# Shaping a minibinder against a rhodanese-like domain

The target is a rhodanese-like domain-containing protein from Bradyrhizobium sp.

Target sequence: RDPGRAPAGAAIGVGELAAAPASWTIVDLSRSPAYKTGHIPAAHFVLASRFATDLARLPGEGPIVLVSADGAEAAFALADARAATKRELRVLSGGTRAWTDAGHALDTERQSWISTPDDVYKRPYEGTDNATAAMQAYIDWELQLVAQLANDSVSNFHVV

Starting binder: MEVYLTPSNRLIILFDDGSFITTRLRSNSYQFAYFRDYRLIIRRGRVYVYRGDERPIIFEERQ

Predicted structure:
Amino acid sequence: RDPGRAPAGAAIGVGELAAAPASWTIVDLSRSPAYKTGHIPAAHFVLASRFATDLARLPGEGPIVLVSADGAEAAFALADARAATKRELRVLSGGTRAWTDAGHALDTERQSWISTPDDVYKRPYEGTDNATAAMQAYIDWELQLVAQLANDSVSNFHVV
Amino acid sequence: MEVYLTPSNRLIILFDDGSFITTRLRSNSYQFAYFRDYRLIIRRGRVYVYRGDERPIIFEERQ
Repeated sequence: RDPGRAPAGAAIGVGELAAAPASWTIVDLSRSPAYKTGHIPAAHFVLASRFATDLARLPGEGPIVLVSADGAEAAFALADARAATKRELRVLSGGTRAWTDAGHALDTERQSWISTPDDVYKRPYEGTDNATAAMQAYIDWELQLVAQLANDSVSNFHVV
Repeated sequence: MEVYLTPSNRLIILFDDGSFITTRLRSNSYQFAYFRDYRLIIRRGRVYVYRGDERPIIFEERQ
């Protein structure tokens, strides 16, 4: 099973969404700079890692459509969303890309930040004049700790 | 590329050029992280690394 593709019964196409967009609560899981730049009108930004607390902050009681840039993140997150809400859930096939490819506009002005974004990596020392050196010092410290603990307590991963 | 998990639940992804990202695992649900042209799909025990349209590199935590 491909976790990056929603089951056919859980998918919704752009045509169906565009025909009645107000019938859905639209949840955008795309990278937060992309959501800020433009999103499907009325879409709410939610971090998938916070579904347990943040889906309840959505307005209304109607069905939810999960949207990501190309549909992959939304498909990965579908089971987590189902665990967090009883509302009907669908995944927009092809995501925001399919919406714009079909000629539909994005909202570039109005934003609904249900979750505070933390999905784009920002290092503790970003914004300093010496960010590269500070980053390397942090990595060296973390890697030294990992090396010291490698036999007892640190897990690593292998490519499958 | 190397992937590590510290005892404090901090995931470290080290790229071949010496750059890295780190994030704390919050739960067993999926987390998404973005760095440069990488899209990272993260769950406890498994990390999918996407770059453009390439097949993902899949990392699995050692048993």

All structures and binding outcomes here are computed predictions, with none measured in an experiment.

## The strands beside the target's tail

For binding to the target, P7R with F59H is predicted to be beneficial, and this candidate becomes the parent, the design on which further mutations are made. Binder Pro7 only grazes target Val154, whereas Arg7 hydrogen-bonds to target Ser153, including backbone to backbone. Unlike proline, arginine has a backbone NH to donate, which may help here. Binder His59 rests on target Phe157 and Val159 just as phenylalanine does. Neither mutation can take the credit from this candidate alone.

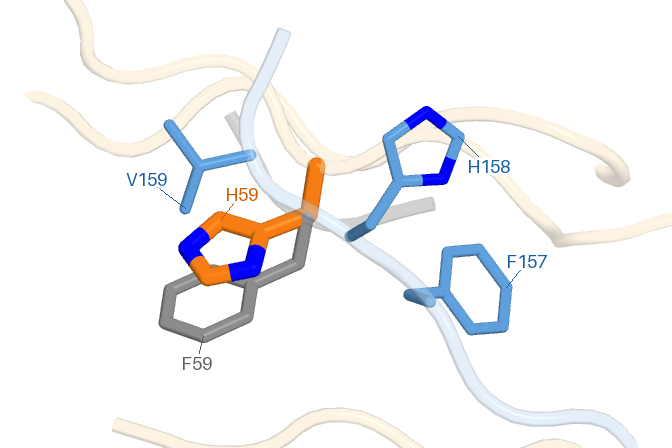
F59H, with the old side chain in gray, the new one in orange, and target Phe157, His158 and Val159 in blue. Throughout, dashed lines are the polar contacts of just the one model drawn; a bond that most other predictions lack is treated as absent in the text.

Note on T6I: predicted binding goes down, so the parent stays. Binder Thr6 lies against target Val154, but Ile6 meets target Val146 in a shifted pose. Binder Ile12 loses target Leu149, and binder Phe20 trades target Trp141 for Ile139, suggesting that the cost comes from reseating the binder.

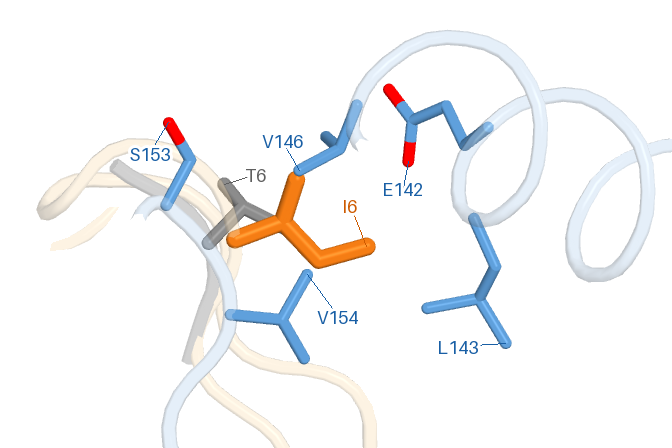
T6I near target Val146, Ser153 and Val154, with the old binder laid onto the new pose.

## Strand 4 and the backbone pairing

The binder is changed by L11Y, F32S and R36H. What follows is a severe predicted impairment, with no reliable bound arrangement, and the set is dropped. In the parent, Phe32 nestles among target Ala48, Glu73, Phe76 and Ala77, Leu11 touches target Phe157, and Arg36 forms a salt bridge with target Glu126. Serine would leave much of the ring's space empty, though any of the three mutations could contribute.

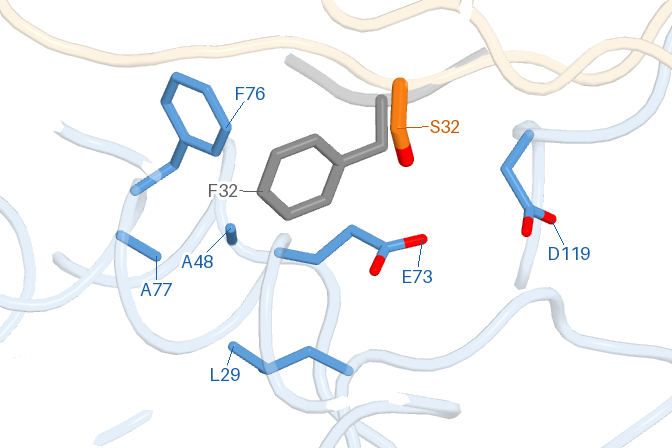
F32S laid onto the parent's pose, among target Ala48, Glu73, Phe76 and Ala77.

The Y4F variant shows essentially unchanged predicted binding and is not kept. Either ring on binder strand 1 lies against target Asn156, and phenylalanine also reaches target Val154. The tyrosine hydroxyl appears dispensable in this parent.

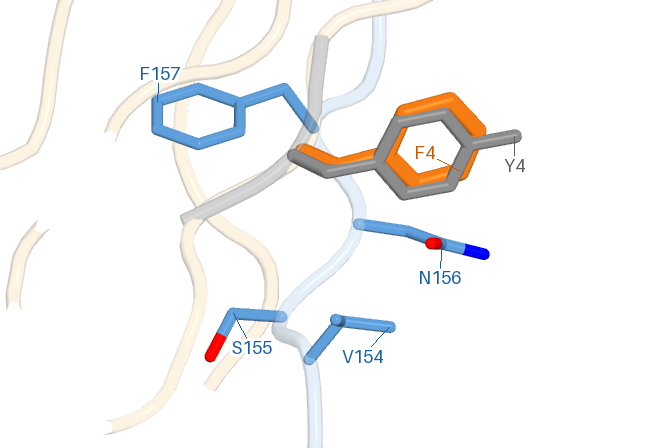
Y4F beside target Val154, Ser155, Asn156 and Phe157.

For binding, the combination of L5A, A33I and E60P is predicted to be very harmful, and it is discarded. No convincing complex emerges. The parent's Leu5 and Glu60 pair their backbones with target Ser155 and His158, while its Ala33 touches target Tyr121. Proline removes an NH used in strand pairing, making it a plausible cause. Alanine could also lose Leu5's contact with target Phe157, and isoleucine could crowd Tyr121.

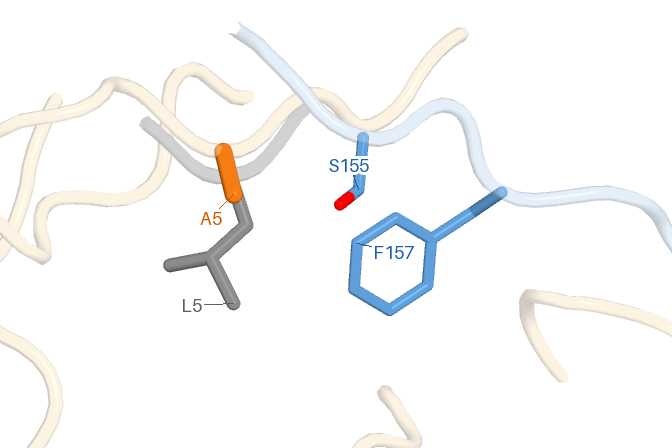
L5A laid onto the parent's pose, beside target Ser155 and Phe157.

Note on Y4H, F32E and R43L: predicted binding falls sharply, the binder cannot be placed with confidence, and the parent stands. Its Tyr4 touches target Asn156, and its Arg43 only brushes target Asp80. Glutamate at binder position 32 would put a negative charge into a largely nonpolar site beside target Glu73. That is a likely liability, although it is not tested alone.

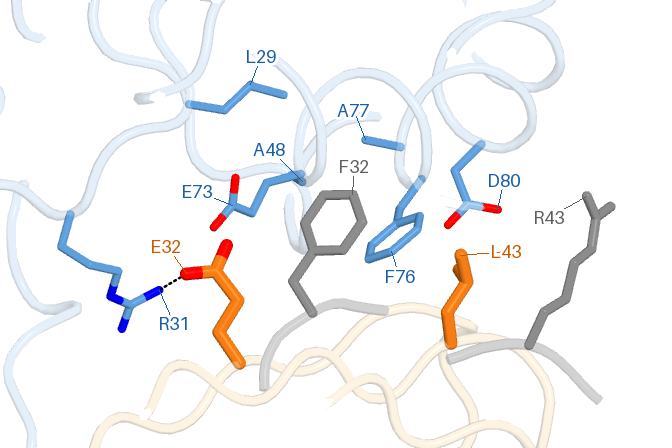
F32E and R43L with target Ala48, Glu73, Phe76 and Asp80.

## Strand 3, strand 1 and a nearby loop

The binder is changed by Y4F, T23D and R26P. A large predicted impairment follows, without a dependable pose, so none is retained. The parent's Thr23 hydrogen-bonds to target Tyr121, and its Arg26 touches target Ser49 close to the like-charged Arg50. Since Y4F alone is tolerated, suspicion falls on aspartate disturbing the hydrogen bond or proline constraining the loop.

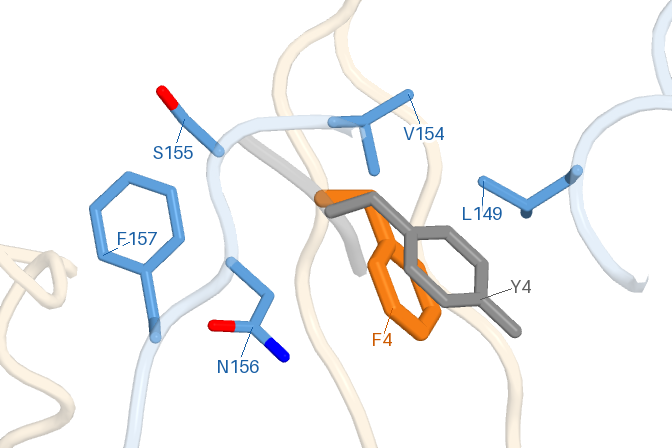
Y4F with target Leu149, Val154 and Asn156.

The F20I variant shows greatly reduced predicted binding and is set aside. On binder strand 3, Phe20 spans Trp141, Glu142 and Leu145 of a target helix. Here Ile20 keeps only Glu142, adding a backbone hydrogen bond to it. Binder Arg7 also loses its backbone pairing with target Ser153, and binder Ser19 and Phe35 leave target Arg123. In this parent, the smaller side chain seems to sit poorly against the helix.

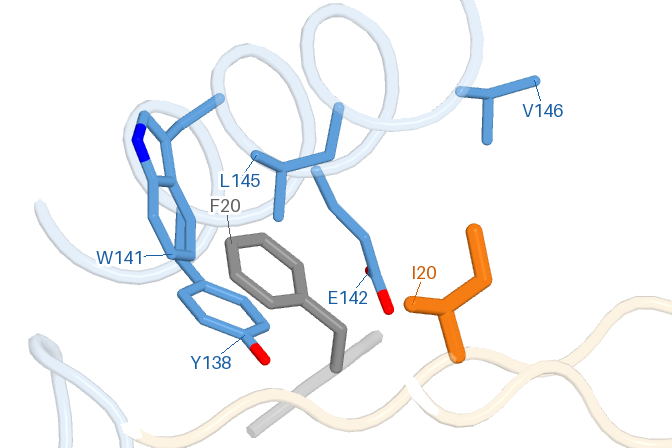
F20I against target Trp141, Glu142 and Leu145.

For binding to the target, V3M is predicted to be beneficial, and it joins the parent. Like valine, binder Met3 pairs its backbone with target Phe157 and leans against that residue. A longer, flexible side chain may fit the ring better, but the contacts do not explain the gain. The only difference among them is that binder Phe20 loses target Trp141.

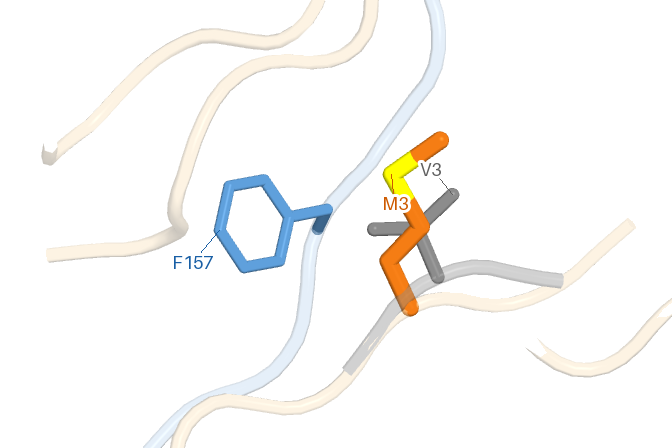
V3M beside target Phe157.

## Polar contacts around the sheet

Note on A33V with R39Y: predicted binding drops steeply, no trustworthy pose is found, and both are dropped. Binder Arg39 forms salt bridges with target Asp70 and Glu73, which neutral tyrosine cannot replace. Valine also adds branching where binder Ala33 meets target Tyr121. Lost charge pairing, crowding or both may be responsible.

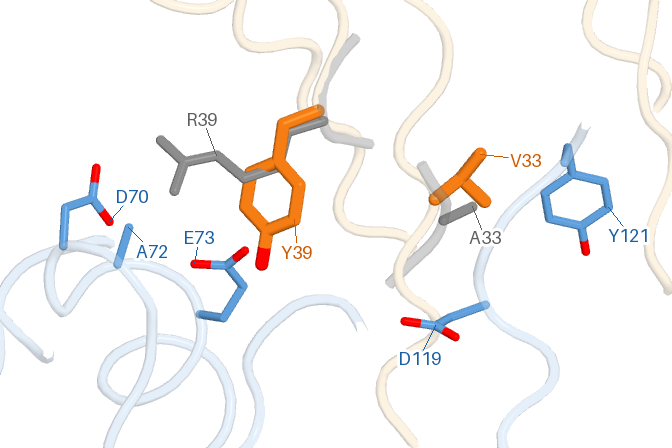
R39Y and A33V laid onto the parent's pose, near target Asp70, Glu73 and Tyr121.

The binder is changed by Y30S and E60R. There is no net effect on predicted binding, and the parent is retained. Binder Ser30 keeps tyrosine's contacts with target Phe76 and Asp80 and adds hydrogen bonds to both. Binder Arg60 preserves the backbone pairing with target His158 despite the reversed charge. Elsewhere, binder Ile21 and Thr23 lose target Tyr121, so gains and losses may cancel.

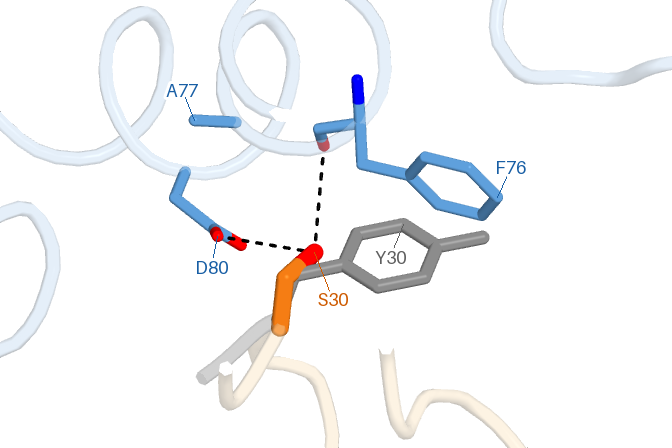
Y30S beside target Phe76, Ala77 and Asp80.

The E61I variant shows much weaker predicted binding, with no credible placement on the target, and is rejected. On binder strand 7, Glu61 hydrogen-bonds to target Ser155 and lies against both Ser155 and Phe157. Isoleucine has no polar side-chain group to make that bond. This single mutation suggests that a polar partner matters here, even next to an aromatic ring.

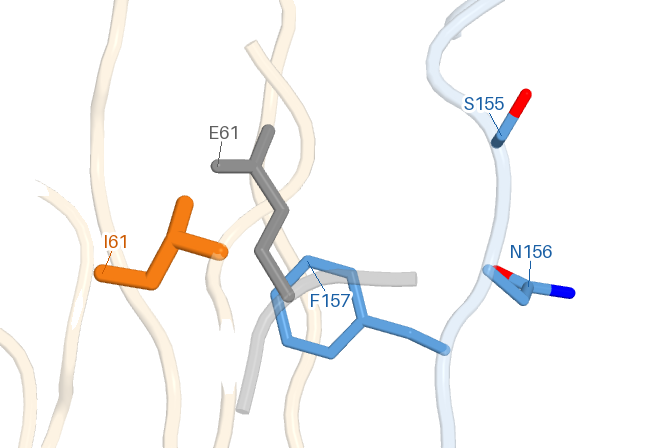
E61I with target Ser155, Asn156 and Phe157.

For binding, D53Y is predicted to be harmful, so the parent keeps its aspartate. Binder Asp53 sits in a loop and forms a salt bridge with target Arg97. Tyrosine instead rests against target Asp70 and Arg97, while binder Thr23 loses its hydrogen bond to target Tyr121. The added surface apparently does not repay the lost polar interactions.

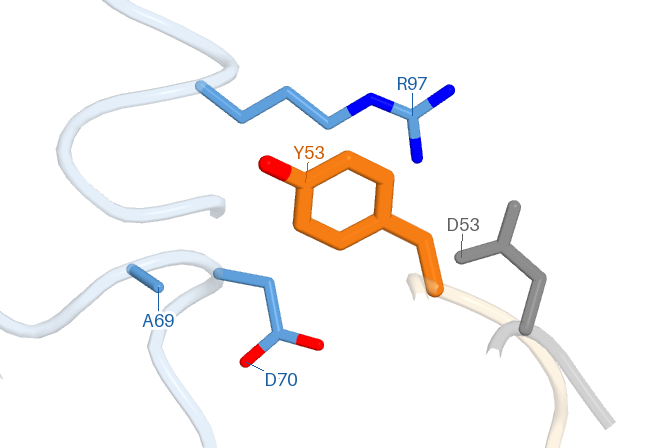
D53Y near target Ala69, Asp70 and Arg97.

## The target's helices and the flanking strands

Note on T6I, F20I and R36L together: predicted binding goes up, and all three enter the parent. Binder Ile6 settles against target Gln148, Leu149 and Asp152, in a region threonine only skims. Binder Ile20 covers target Trp141, Glu142 and Leu145 and makes a backbone hydrogen bond to Tyr138, where the outgoing Phe20 touches Glu142 and Val146. Binder Leu36 gives up a salt bridge with target Glu126, but lies against target Arg123 without arginine's like charge.

Both isoleucines lower predicted binding when tried singly on an earlier parent, so their value seems to depend on context. They may fit the helix jointly, or benefit from Leu36 or Met3; this candidate cannot separate those possibilities.

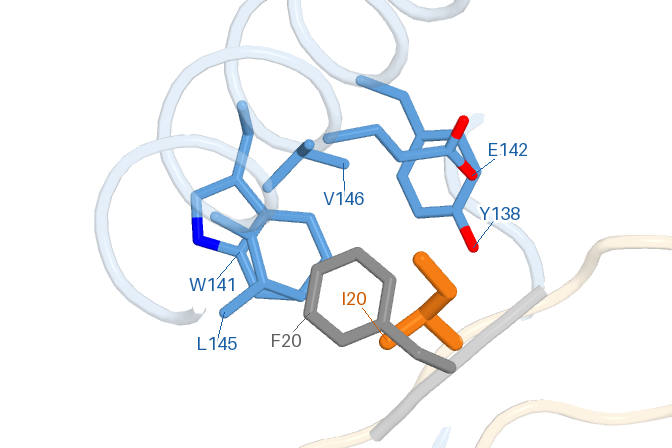
F20I with target Tyr138, Trp141, Glu142 and Leu145.

The binder is changed by I21P, F32Y and F35Y. What follows is a major loss of predicted binding, with no well-defined complex, and the set is discarded. The parent's Ile21 touches target Tyr121, and its Phe35 lies along target Tyr121, Lys122 and Arg123. Proline could distort binder strand 3, while the added hydroxyls may fit poorly there at position 35 or in the pocket around binder Phe32.

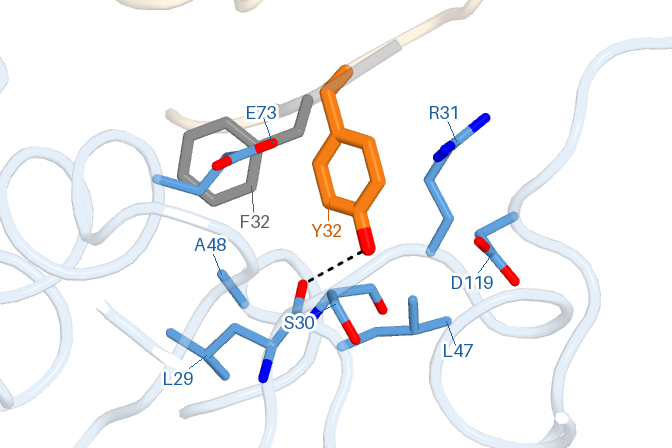
F32Y among target Leu29, Arg31, Ala48, Glu73 and Asp119.

The H59F variant shows about the same predicted binding, so binder His59 stays. Both rings contact target Phe157 and Val159. This reversion hints that P7R drives the gain in the first candidate, although the surrounding sequence now differs.

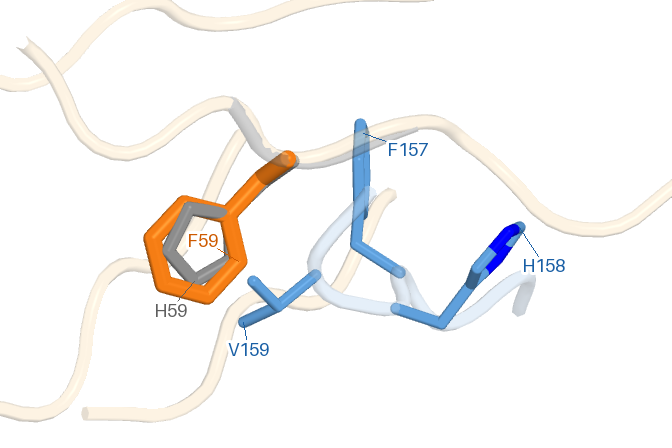
H59F beside target Phe157, His158 and Val159.

For binding to the target, D17E with F32W is predicted to be very harmful, leaving the pose uncertain, and neither is kept. Binder Asp17 forms a salt bridge with target Arg123, and glutamate retains the charge with a longer reach. Tryptophan seems the likelier problem, as it may overfill the site that binder Phe32 occupies between target Ala48 and Phe76.

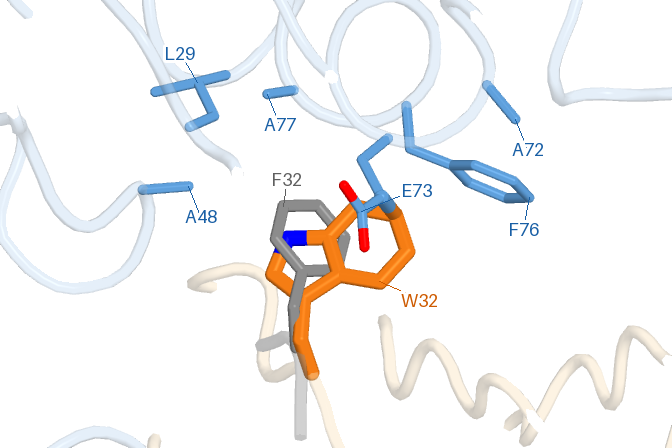
F32W among target Leu29, Ala48, Glu73, Phe76 and Ala77.

Note on Y4F with R62F: predicted binding goes far down, no reliable complex forms, and the parent is unchanged. Its Arg62 pairs backbones with target Asn156 and lies against Asn156 and His158, polar neighbors that may suit phenylalanine poorly. The earlier tolerance of Y4F points toward R62F, but binder Tyr4 now also touches target Leu149 and Val154, so that tolerance may not carry over.

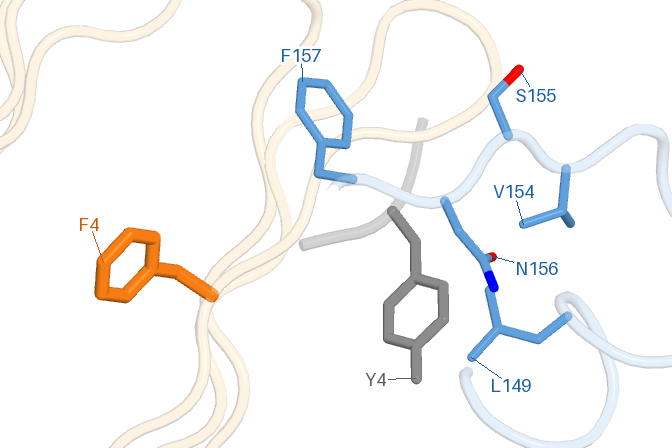
Y4F laid onto the parent's pose, near target Leu149, Val154 and Asn156.

## The whole interface

The best design carries V3M, T6I, P7R, F20I, R36L and F59H. It is predicted to bind far better than the starting binder, and its interface is modelled with confidence.

Final binder: MEMYLIRSNRLIILFDDGSIITTRLRSNSYQFAYFLDYRLIIRRGRVYVYRGDERPIIHEERQ

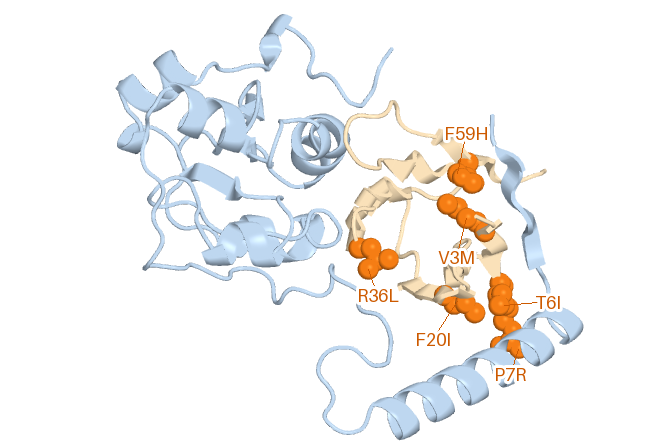
The final complex, with the target in pale blue, the binder in pale orange and side chains that differ from the start as orange spheres.

The predictions favor a binder that pairs backbones with the target's tail, from Ser153 to Val160, through binder positions 3, 5 and 7 on one side and 58, 60 and 62 on the other. They favor methionine at 3, probably arginine at 7, and a hydrogen-bonding glutamate at 61, while 59 accepts histidine or phenylalanine. Against the target helix running from Tyr138 to Leu149, binder Ile6 and Ile20 are favored as a set with Leu36, which meets target Arg123.

Elsewhere, the favored designs keep binder Phe32 between target Ala48 and Phe76, and a small Ala33 and polar Thr23 at target Tyr121. They also keep complementary charges: binder Arg39 for target Asp70 and Glu73, and binder Asp53 near target Arg97. The predictions argue against trading Glu61 or Asp53 for hydrophobic bulk. They also discourage proline within the binder's strands and replacement of its Phe32, although that evidence comes entirely from candidates with several mutations.